# Exploring a minibinder interface on a DUF1249 protein

The target is a DUF1249 domain-containing protein from Acidihalobacter, and the sequence used here may be just one domain of it. The binding site lies mostly along a helical stretch that mixes hydrophobic and charged side chains, bordered by residues from nearby strands and loops.

Target sequence: MFADLKMPAHLTMKPISFAALMELYERNYIALRRLCPVFDDLTVANVSRVTGAPPLQLRVLERNRYTTTLELTQRIGQTGRIPVLPLRVYHDARQAEVLVAGVHPGGLNCDPGGGVRQRQLGVCWEANLFLHDWLSHCVVQGHRFGKSPVSAR

The starting design, a three-helix minibinder of 70 residues: MSAEEVFQKLFAAIERYYEVEEMVEESGGGDPVLQEALKIAKDKKRKAREAAFALLTGDEEKARRIAREL

Modelled complex:
């Protein structure tokens, strides 16, 4: 019953489906909510600092009623940094995705399943799987934005 | 090699893997040249992901070592 926190074996063996990608987006939303319990409390630029871990930075690029667009990055030492990953959060759907370069700006949701979209689904899958691992790692390190545990409005 | 280059290699390896996977599907899966190319692309994707994650965990020497093999 909670085995769905792990990817089912049948979803990892074949061409990635749109439904499987949507489930991954839902898992990313959950991980992101662990980092950002209250999206409305985020400022334009936010920093999370945890002893022994690289600082995590989050910028709010756009905020509207249904979506929030963020940039997530992490500094590596004094001279290095991870490229900024643009994220889009769909509040009603409880999904979050990394926006992949070379894919339609709204992601893959504009034209489900046409043509050779299986390659784009695979690229989106791998990028968002990396996002999931990254977010999960940050949560385990103790990263968190905002200090308000109060319920979201 | 910079952290940015490591992540660029990751995304390039992801794209390459799914490009080759598409070729394998289009060929029906029986072409040994494409199967070998798929294996190579899969290994590069795995290594590139490992290098990128090593950066996130602070093991920069591991990340650079792996990335130079890509």
């Amino acid at each position: 019953m909670f085995a769905d926190l792990k990817m089912p074996a049948h979803l990892t063996m074949k061409p990635i489906s749109f439904a499987a990608l949507m489930e991954l987006y839902e898992r990313n939303y959950i991980a992101l909510r662990r980092l950002c319990p209250v999206f409305d409390d985020l400022t334009v630029a936010n920093v999370s600092r945890v002893t022994g871990a690289p600082p995590l930075q989050l910028r709010v690029l756009e905020r509207n009623r249904y979506t929030t667009t963020l940039e997530l990055t992490q500094r590596i030492g004094q001279t290095g940094r991870i490229p900024v990953l643009p994220l889009r959060v769909y509040h009603d759907a409880r999904q979050a995705e990394v926006l992949v370069a070379g894919v339609h700006p709204g992601g893959l949701n504009c034209d489900p399943g046409g043509g050779v979209r299986q390659r784009q689904l695979g690229v989106c899958w791998e990028a968002n799987l990396f996002l999931h691992d990254w977010l999960s790692h940050c949560v385990v390190q103790g990263h968190r934005f905002g200090k308000s545990p109060v319920s979201a409005r | 090699m910079s952290a940015e280059e490591v992540f660029q290699k990751l995304f390039a390896a992801i794209e390459r893997y799914y490009e080759v996977e598409e070729m394998v599907e289009e060929s029906g899966g029986g072409d040994p040249v494409l199967q070998e190319a798929l294996k190579i692309a899969k290994d590069k994707k795995r290594k590139a992901r490992e290098a990128a994650f090593a950066l996130l965990t602070g093991d920069e020497e591991k990340a650079r070592r792996i990335a130079r093999e890509l």

Nothing here has been measured: the structures are computed, and every effect on binding is at best a plausible estimate from a model.

The binder's first two helices face a stretch of the target running from R119 to H137. Each round makes one or two substitutions in the template, meaning the strongest design to date, and is judged against it.

## 1. What does reversing the charge at position 45 do?

K45E is predicted to diminish binding sharply. In the template, this helix 2 lysine lies against the target's E126 and forms a salt bridge with it. With glutamate there, the model cannot place the binder reliably. The likely cause is that an attraction has become a repulsion between two acids. K45 stays.

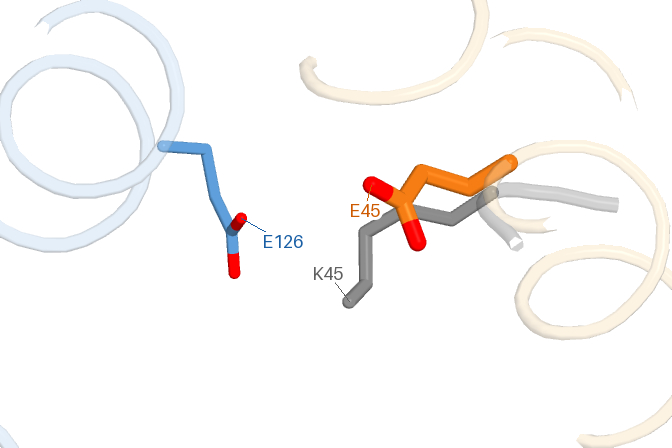
K45E beside the target's E126, with the old side chain in gray, the new one in orange and target residues in blue. In every panel, a dashed line is a polar contact in that particular model; the text counts only contacts that most of the models share.

## 2. How do amides fare at positions 7 and 60?

With F7Q+E60N, the modelled interface deteriorates. On helix 1, F7 covers the target's I82, P83 and F130. Glutamine keeps P83 and hydrogen-bonds to the backbone of V84, but leaves I82 and F130. On helix 3, N60 only grazes the target's I76, which E60 rests against. The binder's E4 and Y18 also lose touch with P83 and I16, respectively. Lost hydrophobic packing is a plausible cause, though the two substitutions cannot be separated here. Neither is kept.

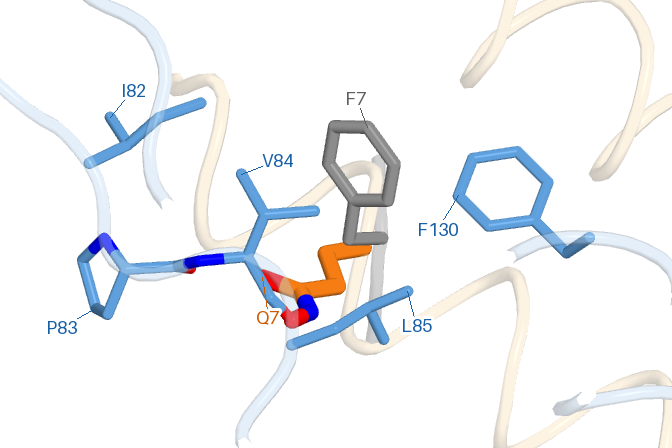
F7Q with the target's I82, P83, V84, L85 and F130.

## 3. What happens with arginine at position 56?

L56R brings a large drop in predicted binding. The helix 2 leucine sits among the target's I82, F130 and W134, while the arginine variant has no trustworthy bound arrangement. These hydrophobic neighbors probably offer too little to compensate for burying a long, charged side chain. The template keeps its leucine.

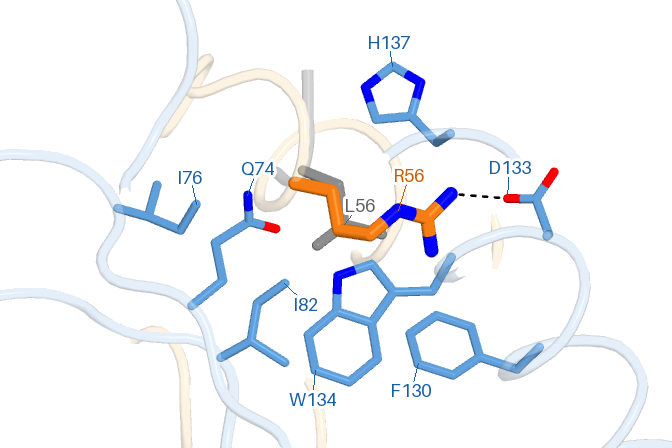
L56R amid target residues including I82, F130 and W134.

## 4. What comes of trimming position 7 to alanine?

F7A is predicted to diminish binding, and is set aside. Alanine still touches the target's P83 but cannot reach I82 or F130. Since this substitution comes alone, it suggests that position 7 needs enough hydrophobic length to span the gap, and that the similar loss in round 2 may have mattered.

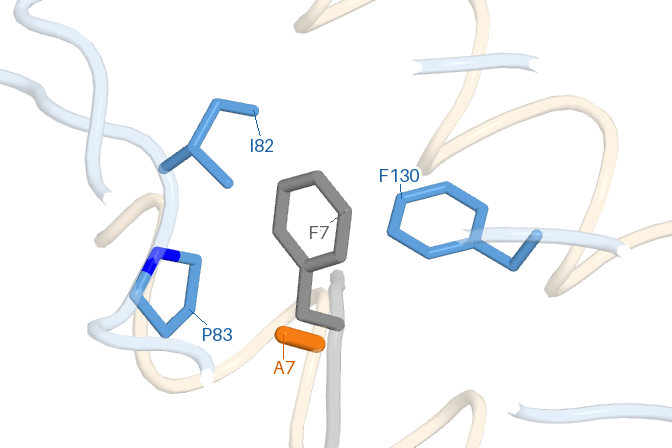
F7A with the target's I82, P83 and F130.

## 5. Does the sign of the charge matter at position 60?

E60R leaves predicted binding about where it was. Arginine gives up the glutamate's contact with the target's I76 and finds no lasting partner, while the binder's E4 gains a salt bridge with the target's R81. Either those changes offset each other or neither counts for much. E60 remains.

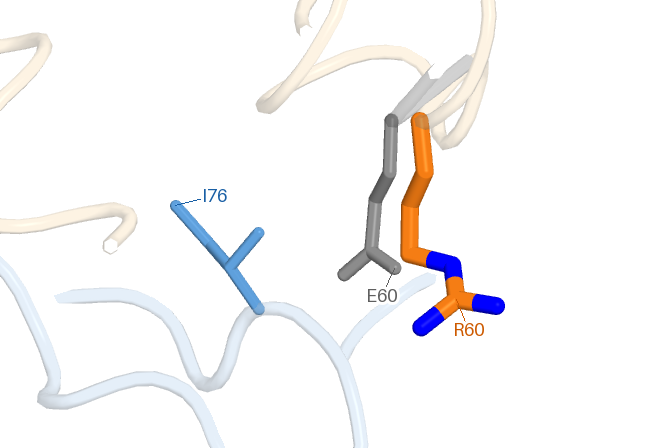
E60R near the target's I76.

## 6. How does valine compare with leucine at position 56?

The modelled interface improves with L56V. Valine meets the same target residues as leucine, I82, F130 and W134, so the contacts alone do not explain the gain. One possibility is that a shorter hydrophobic side chain lets helix 2 settle more comfortably against the aromatic rings. This variant becomes the template.

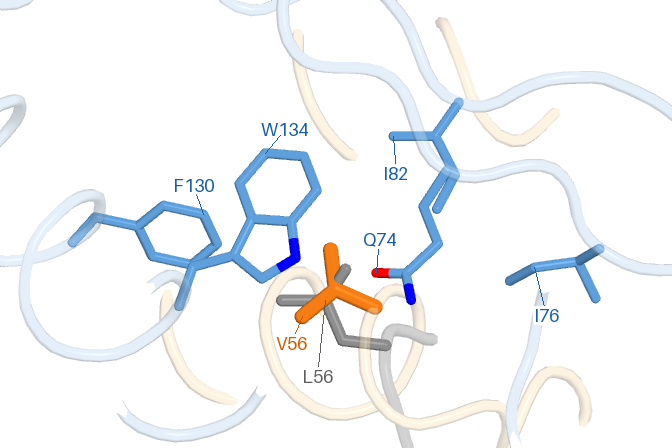
L56V among the target's Q74, I76, I82, F130 and W134.

## 7. What does valine do at position 53?

F53V is predicted to diminish binding greatly. In the template, this helix 2 ring spreads across the target's F130, D133 and H137, whereas valine only brushes F130. Other contacts shift too: the binder's R49 moves from F130 to L129, and its A3 and L55 part from the target's I82 and I76. A broad side chain seems necessary to cover this surface and steady the helix, so F53 stays.

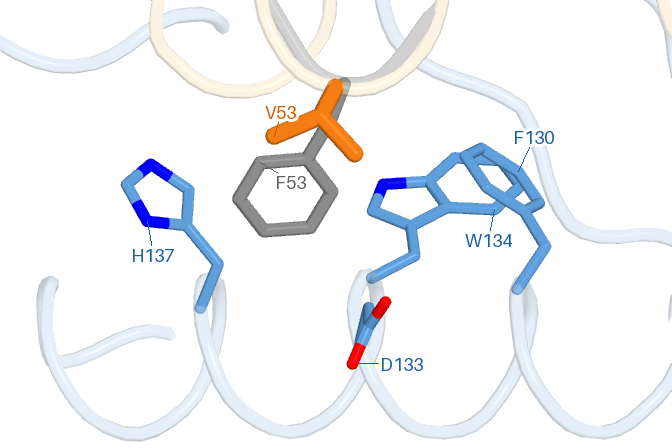
F53V with the target's F130, D133, W134 and H137.

## 8. What follows from glutamate at 10 and proline at 58?

L10E+G58P makes the modelled interface deteriorate severely, to the point that the binder's placement is uncertain. L10, on helix 1, normally leans on the target's F130, and G58, in the loop after helix 2, skims the target's P54 and I76. Glutamate would put a charge into a hydrophobic contact, and proline would restrict a backbone that glycine leaves flexible. Either could be responsible, and both are dropped.

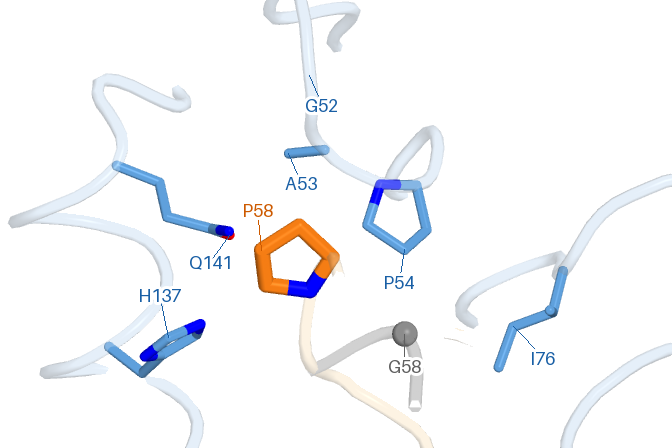
G58P, with the variant laid onto the earlier design's pose, near target residues including P54, I76 and H137.

## 9. How does valine at 52 combine with leucine at 56?

Predicted binding falls steeply with A52V+V56L. On helix 2, valine touches the target's F130 just as A52 does. The restored leucine keeps F130 and W134 but misses I82, and the binder's R49 comes away from F130. Added bulk at two positions a turn apart may crowd the helix. Because leucine is already the less favored choice in round 6, the loss cannot be pinned on A52V. The template is unchanged.

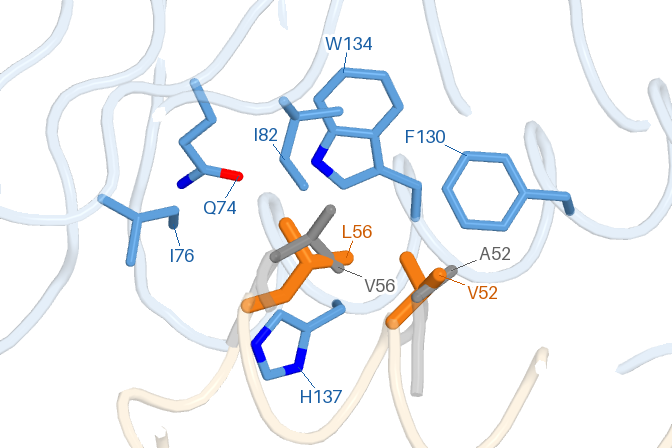
A52V+V56L with target residues including I82, F130 and W134.

## 10. What do arginine at 22 and leucine at 45 do together?

E22R+K45L is predicted to diminish binding by a wide margin. E22, on helix 1, forms a salt bridge with the target's R119, and arginine instead brings two positive charges together. L45 still touches the target's E126 but cannot pair with its charge. The binder's A3, Y18 and R49 also lose their contacts with I82, R119 and F130, respectively. Losing both salt bridges is the likely explanation, with each one's share unknown. Neither substitution is retained.

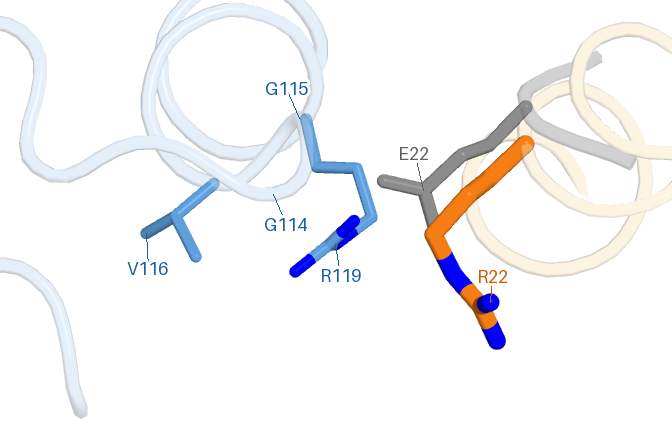
E22R near the target's G114, G115, V116 and R119.

## 11. How does methionine fare at position 52?

With A52M, the modelled interface deteriorates. Methionine touches the target's F130 as alanine does, but the binder's L10 and R49 both lose that ring. R49 also switches its salt bridge from the target's D133 to E126. The larger side chain appears to take up space its neighbors need, and A52 stays.

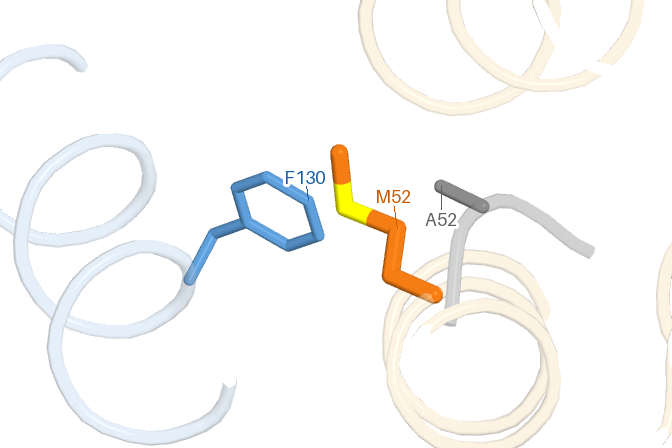
A52M beside the target's F130.

## 12. What does removing the charge at position 60 do?

E60Q makes no appreciable difference to predicted binding. Glutamine has nearly the shape of glutamate and rests against the target's I76 in its place. Together with round 5, this suggests that the charge here matters little. The template keeps E60.

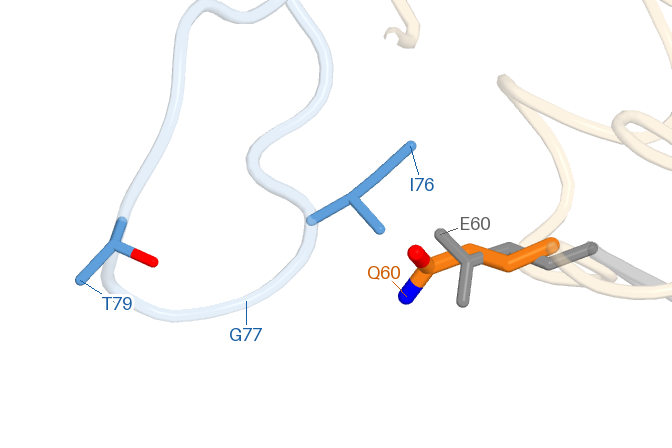
E60Q with the target's I76, G77 and T79.

## 13. What happens with methionine at 7 and phenylalanine at 10?

F7M+L10F is predicted to boost binding. M7 keeps the target's F130 while letting go of I82 and P83, and F10 takes over the leucine's contact with F130. No new partner appears to explain the gain. Moving the aromatic ring one turn along helix 1, with a flexible methionine beside it, may fit F130 more snugly. It would also fit the earlier trials, since glutamine and alanine at position 7 both lose F130. The credit belongs to the pair, and both enter the template.

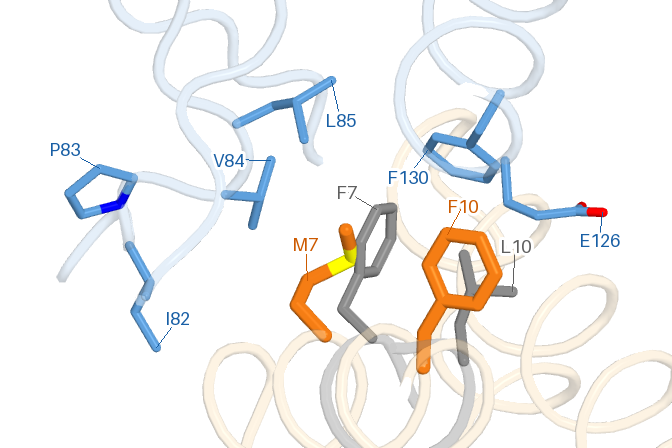
F7M+L10F with target residues including I82, P83, L85 and F130.

## 14. What does reversing the charge at position 42 do?

Predicted binding holds steady with K42E. Neither lysine nor glutamate at this helix 2 position makes a persistent contact with the target. The same swap is very costly one turn away at K45, presumably because that lysine has an acidic partner. K42 is left in place.

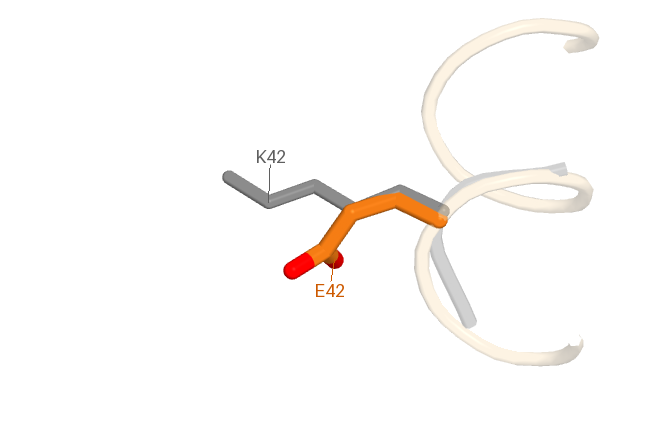
K42E, with no target residue close enough to be drawn.

## 15. How does glutamate compare with arginine at position 68?

The modelled interface is essentially unchanged by R68E. The position lies near the end of helix 3, and neither side chain engages the target, so there is probably little for the charge reversal to disturb. It is not carried forward.

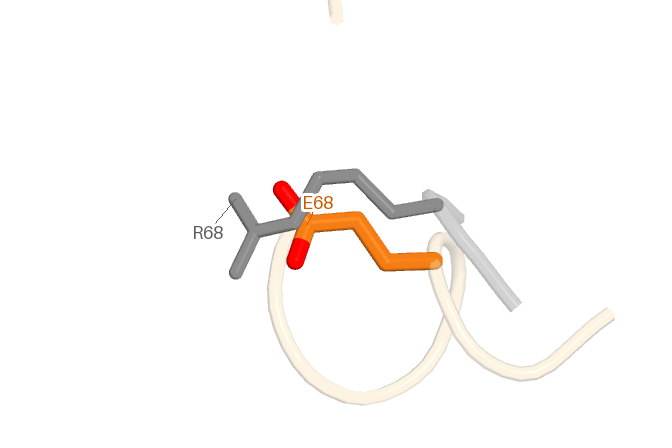
R68E, with no target residue near enough to show.

## 16. How does methionine at 52 behave beside M7 and F10?

A52M is predicted to diminish binding in this template too. Position 52 keeps its contact with the target's F130, but this time the binder's M7 loses the ring. The binder's R49 gains a hydrogen bond to the backbone of the target's L129, evidently too little to compensate. In both settings methionine costs a neighbor its contact with F130, which strengthens the case for crowding. Alanine stays.

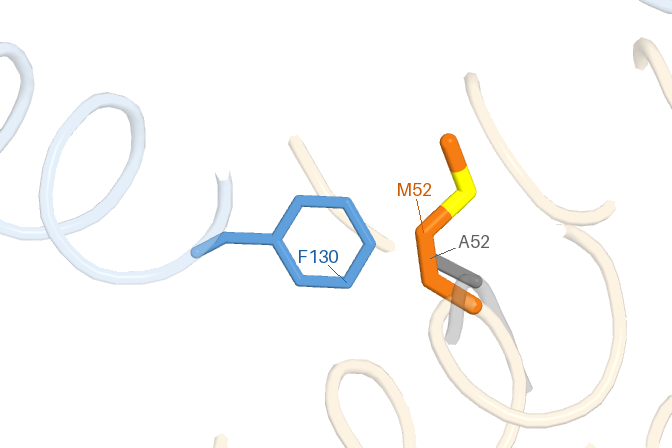
A52M and the target's F130.

## 17. What do histidine at 15 and arginine at 39 change?

E15H+K39R has little effect on predicted binding. On helix 1, E15 only grazes the target's V123, while histidine sits against it and hydrogen-bonds to the backbone of the target's A101. Position 39, on helix 2, has no stable partner with either side chain. The new hydrogen bond may merely replace one with water, a reminder that extra contacts need not bring a gain. The template stands.

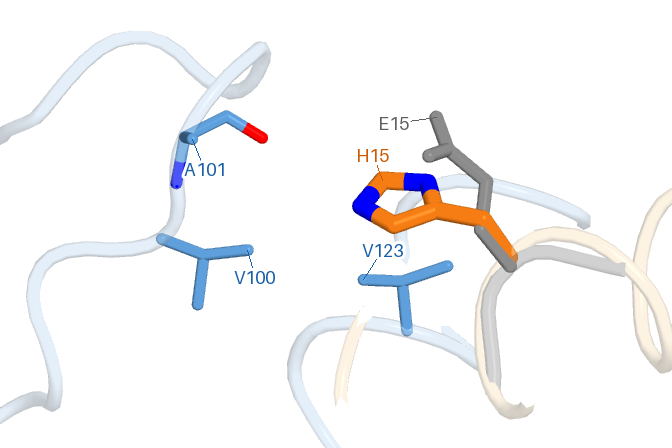
E15H with the target's V100, A101 and V123.

## 18. How does glutamate at 49 combine with leucine at 56?

The modelled interface deteriorates drastically with R49E+V56L. R49, on helix 2, lies against the target's F130 and forms a salt bridge with D133. Glutamate loses both and ends up near the target's E126, another acid. L56 keeps F130 and W134 and adds I82, but lacks the hydrogen bond that V56's backbone makes to W134. Elsewhere, the binder's Y18 picks up I16, while F11 loses L85 and F53 loses W134. The charge reversal is a likely contributor, though leucine may share the blame. Both are discarded.

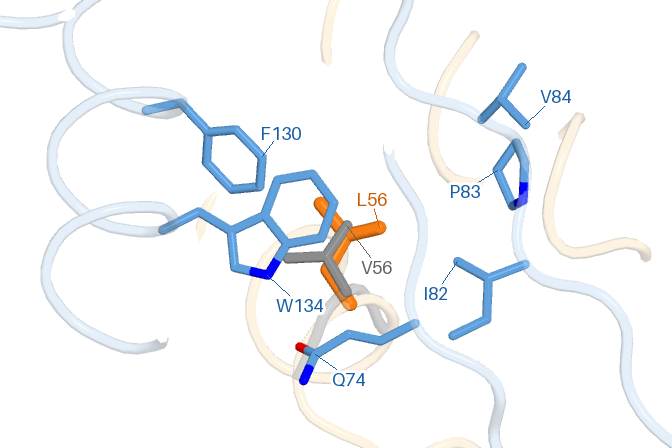
V56L with target residues including I82, F130 and W134.

## The final design

The best design overall is the template from round 13, which differs from the start by F7M+L10F+L56V. Its predicted binding is far better than that of the starting design, and its interface is modelled with confidence.

Final sequence: MSAEEVMQKFFAAIERYYEVEEMVEESGGGDPVLQEALKIAKDKKRKAREAAFALVTGDEEKARRIAREL

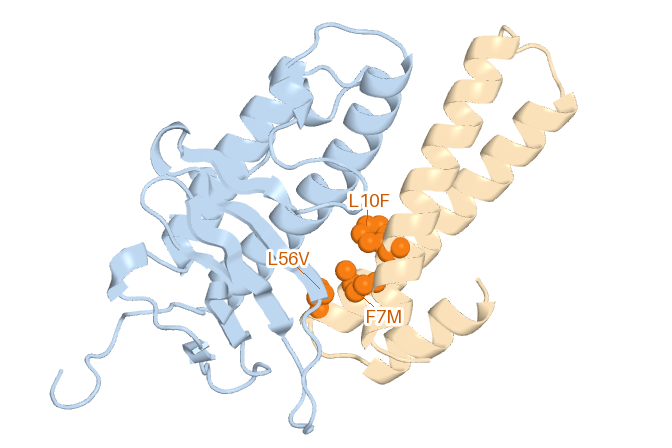
The whole final complex, with the target in pale blue, the binder in pale orange and the side chains that differ from the start as orange spheres.

## What this target wants from a binder

The predictions favor a closely fitted hydrophobic cluster around the target's F130, built from binder positions 7, 10, 52, 53 and 56. Methionine at 7 and phenylalanine at 10 do well as a pair. Position 52 prefers the small alanine, 53 a broad aromatic ring that extends toward the target's W134 and H137, and 56 a compact hydrophobic residue such as valine.

Around that cluster, the predictions favor complementary charges: the binder's K45 opposite the target's E126, R49 opposite D133, and E22 opposite R119. The evidence is most direct for K45, since the other two change only in combination. The binder's F11, I14 and Y18 extend the interface over the target's L85, A127, V123 and E126, though none is tested by substitution.

Positions 15, 39, 42, 60 and 68 appear tolerant, even though E60 forms a salt bridge with the target's R75 in the final model. The changes to avoid, as far as the predictions go, are adding charge to the hydrophobic cluster, setting like charges face to face, enlarging position 52, and shrinking position 7 or 53 until it no longer sits against the target's F130.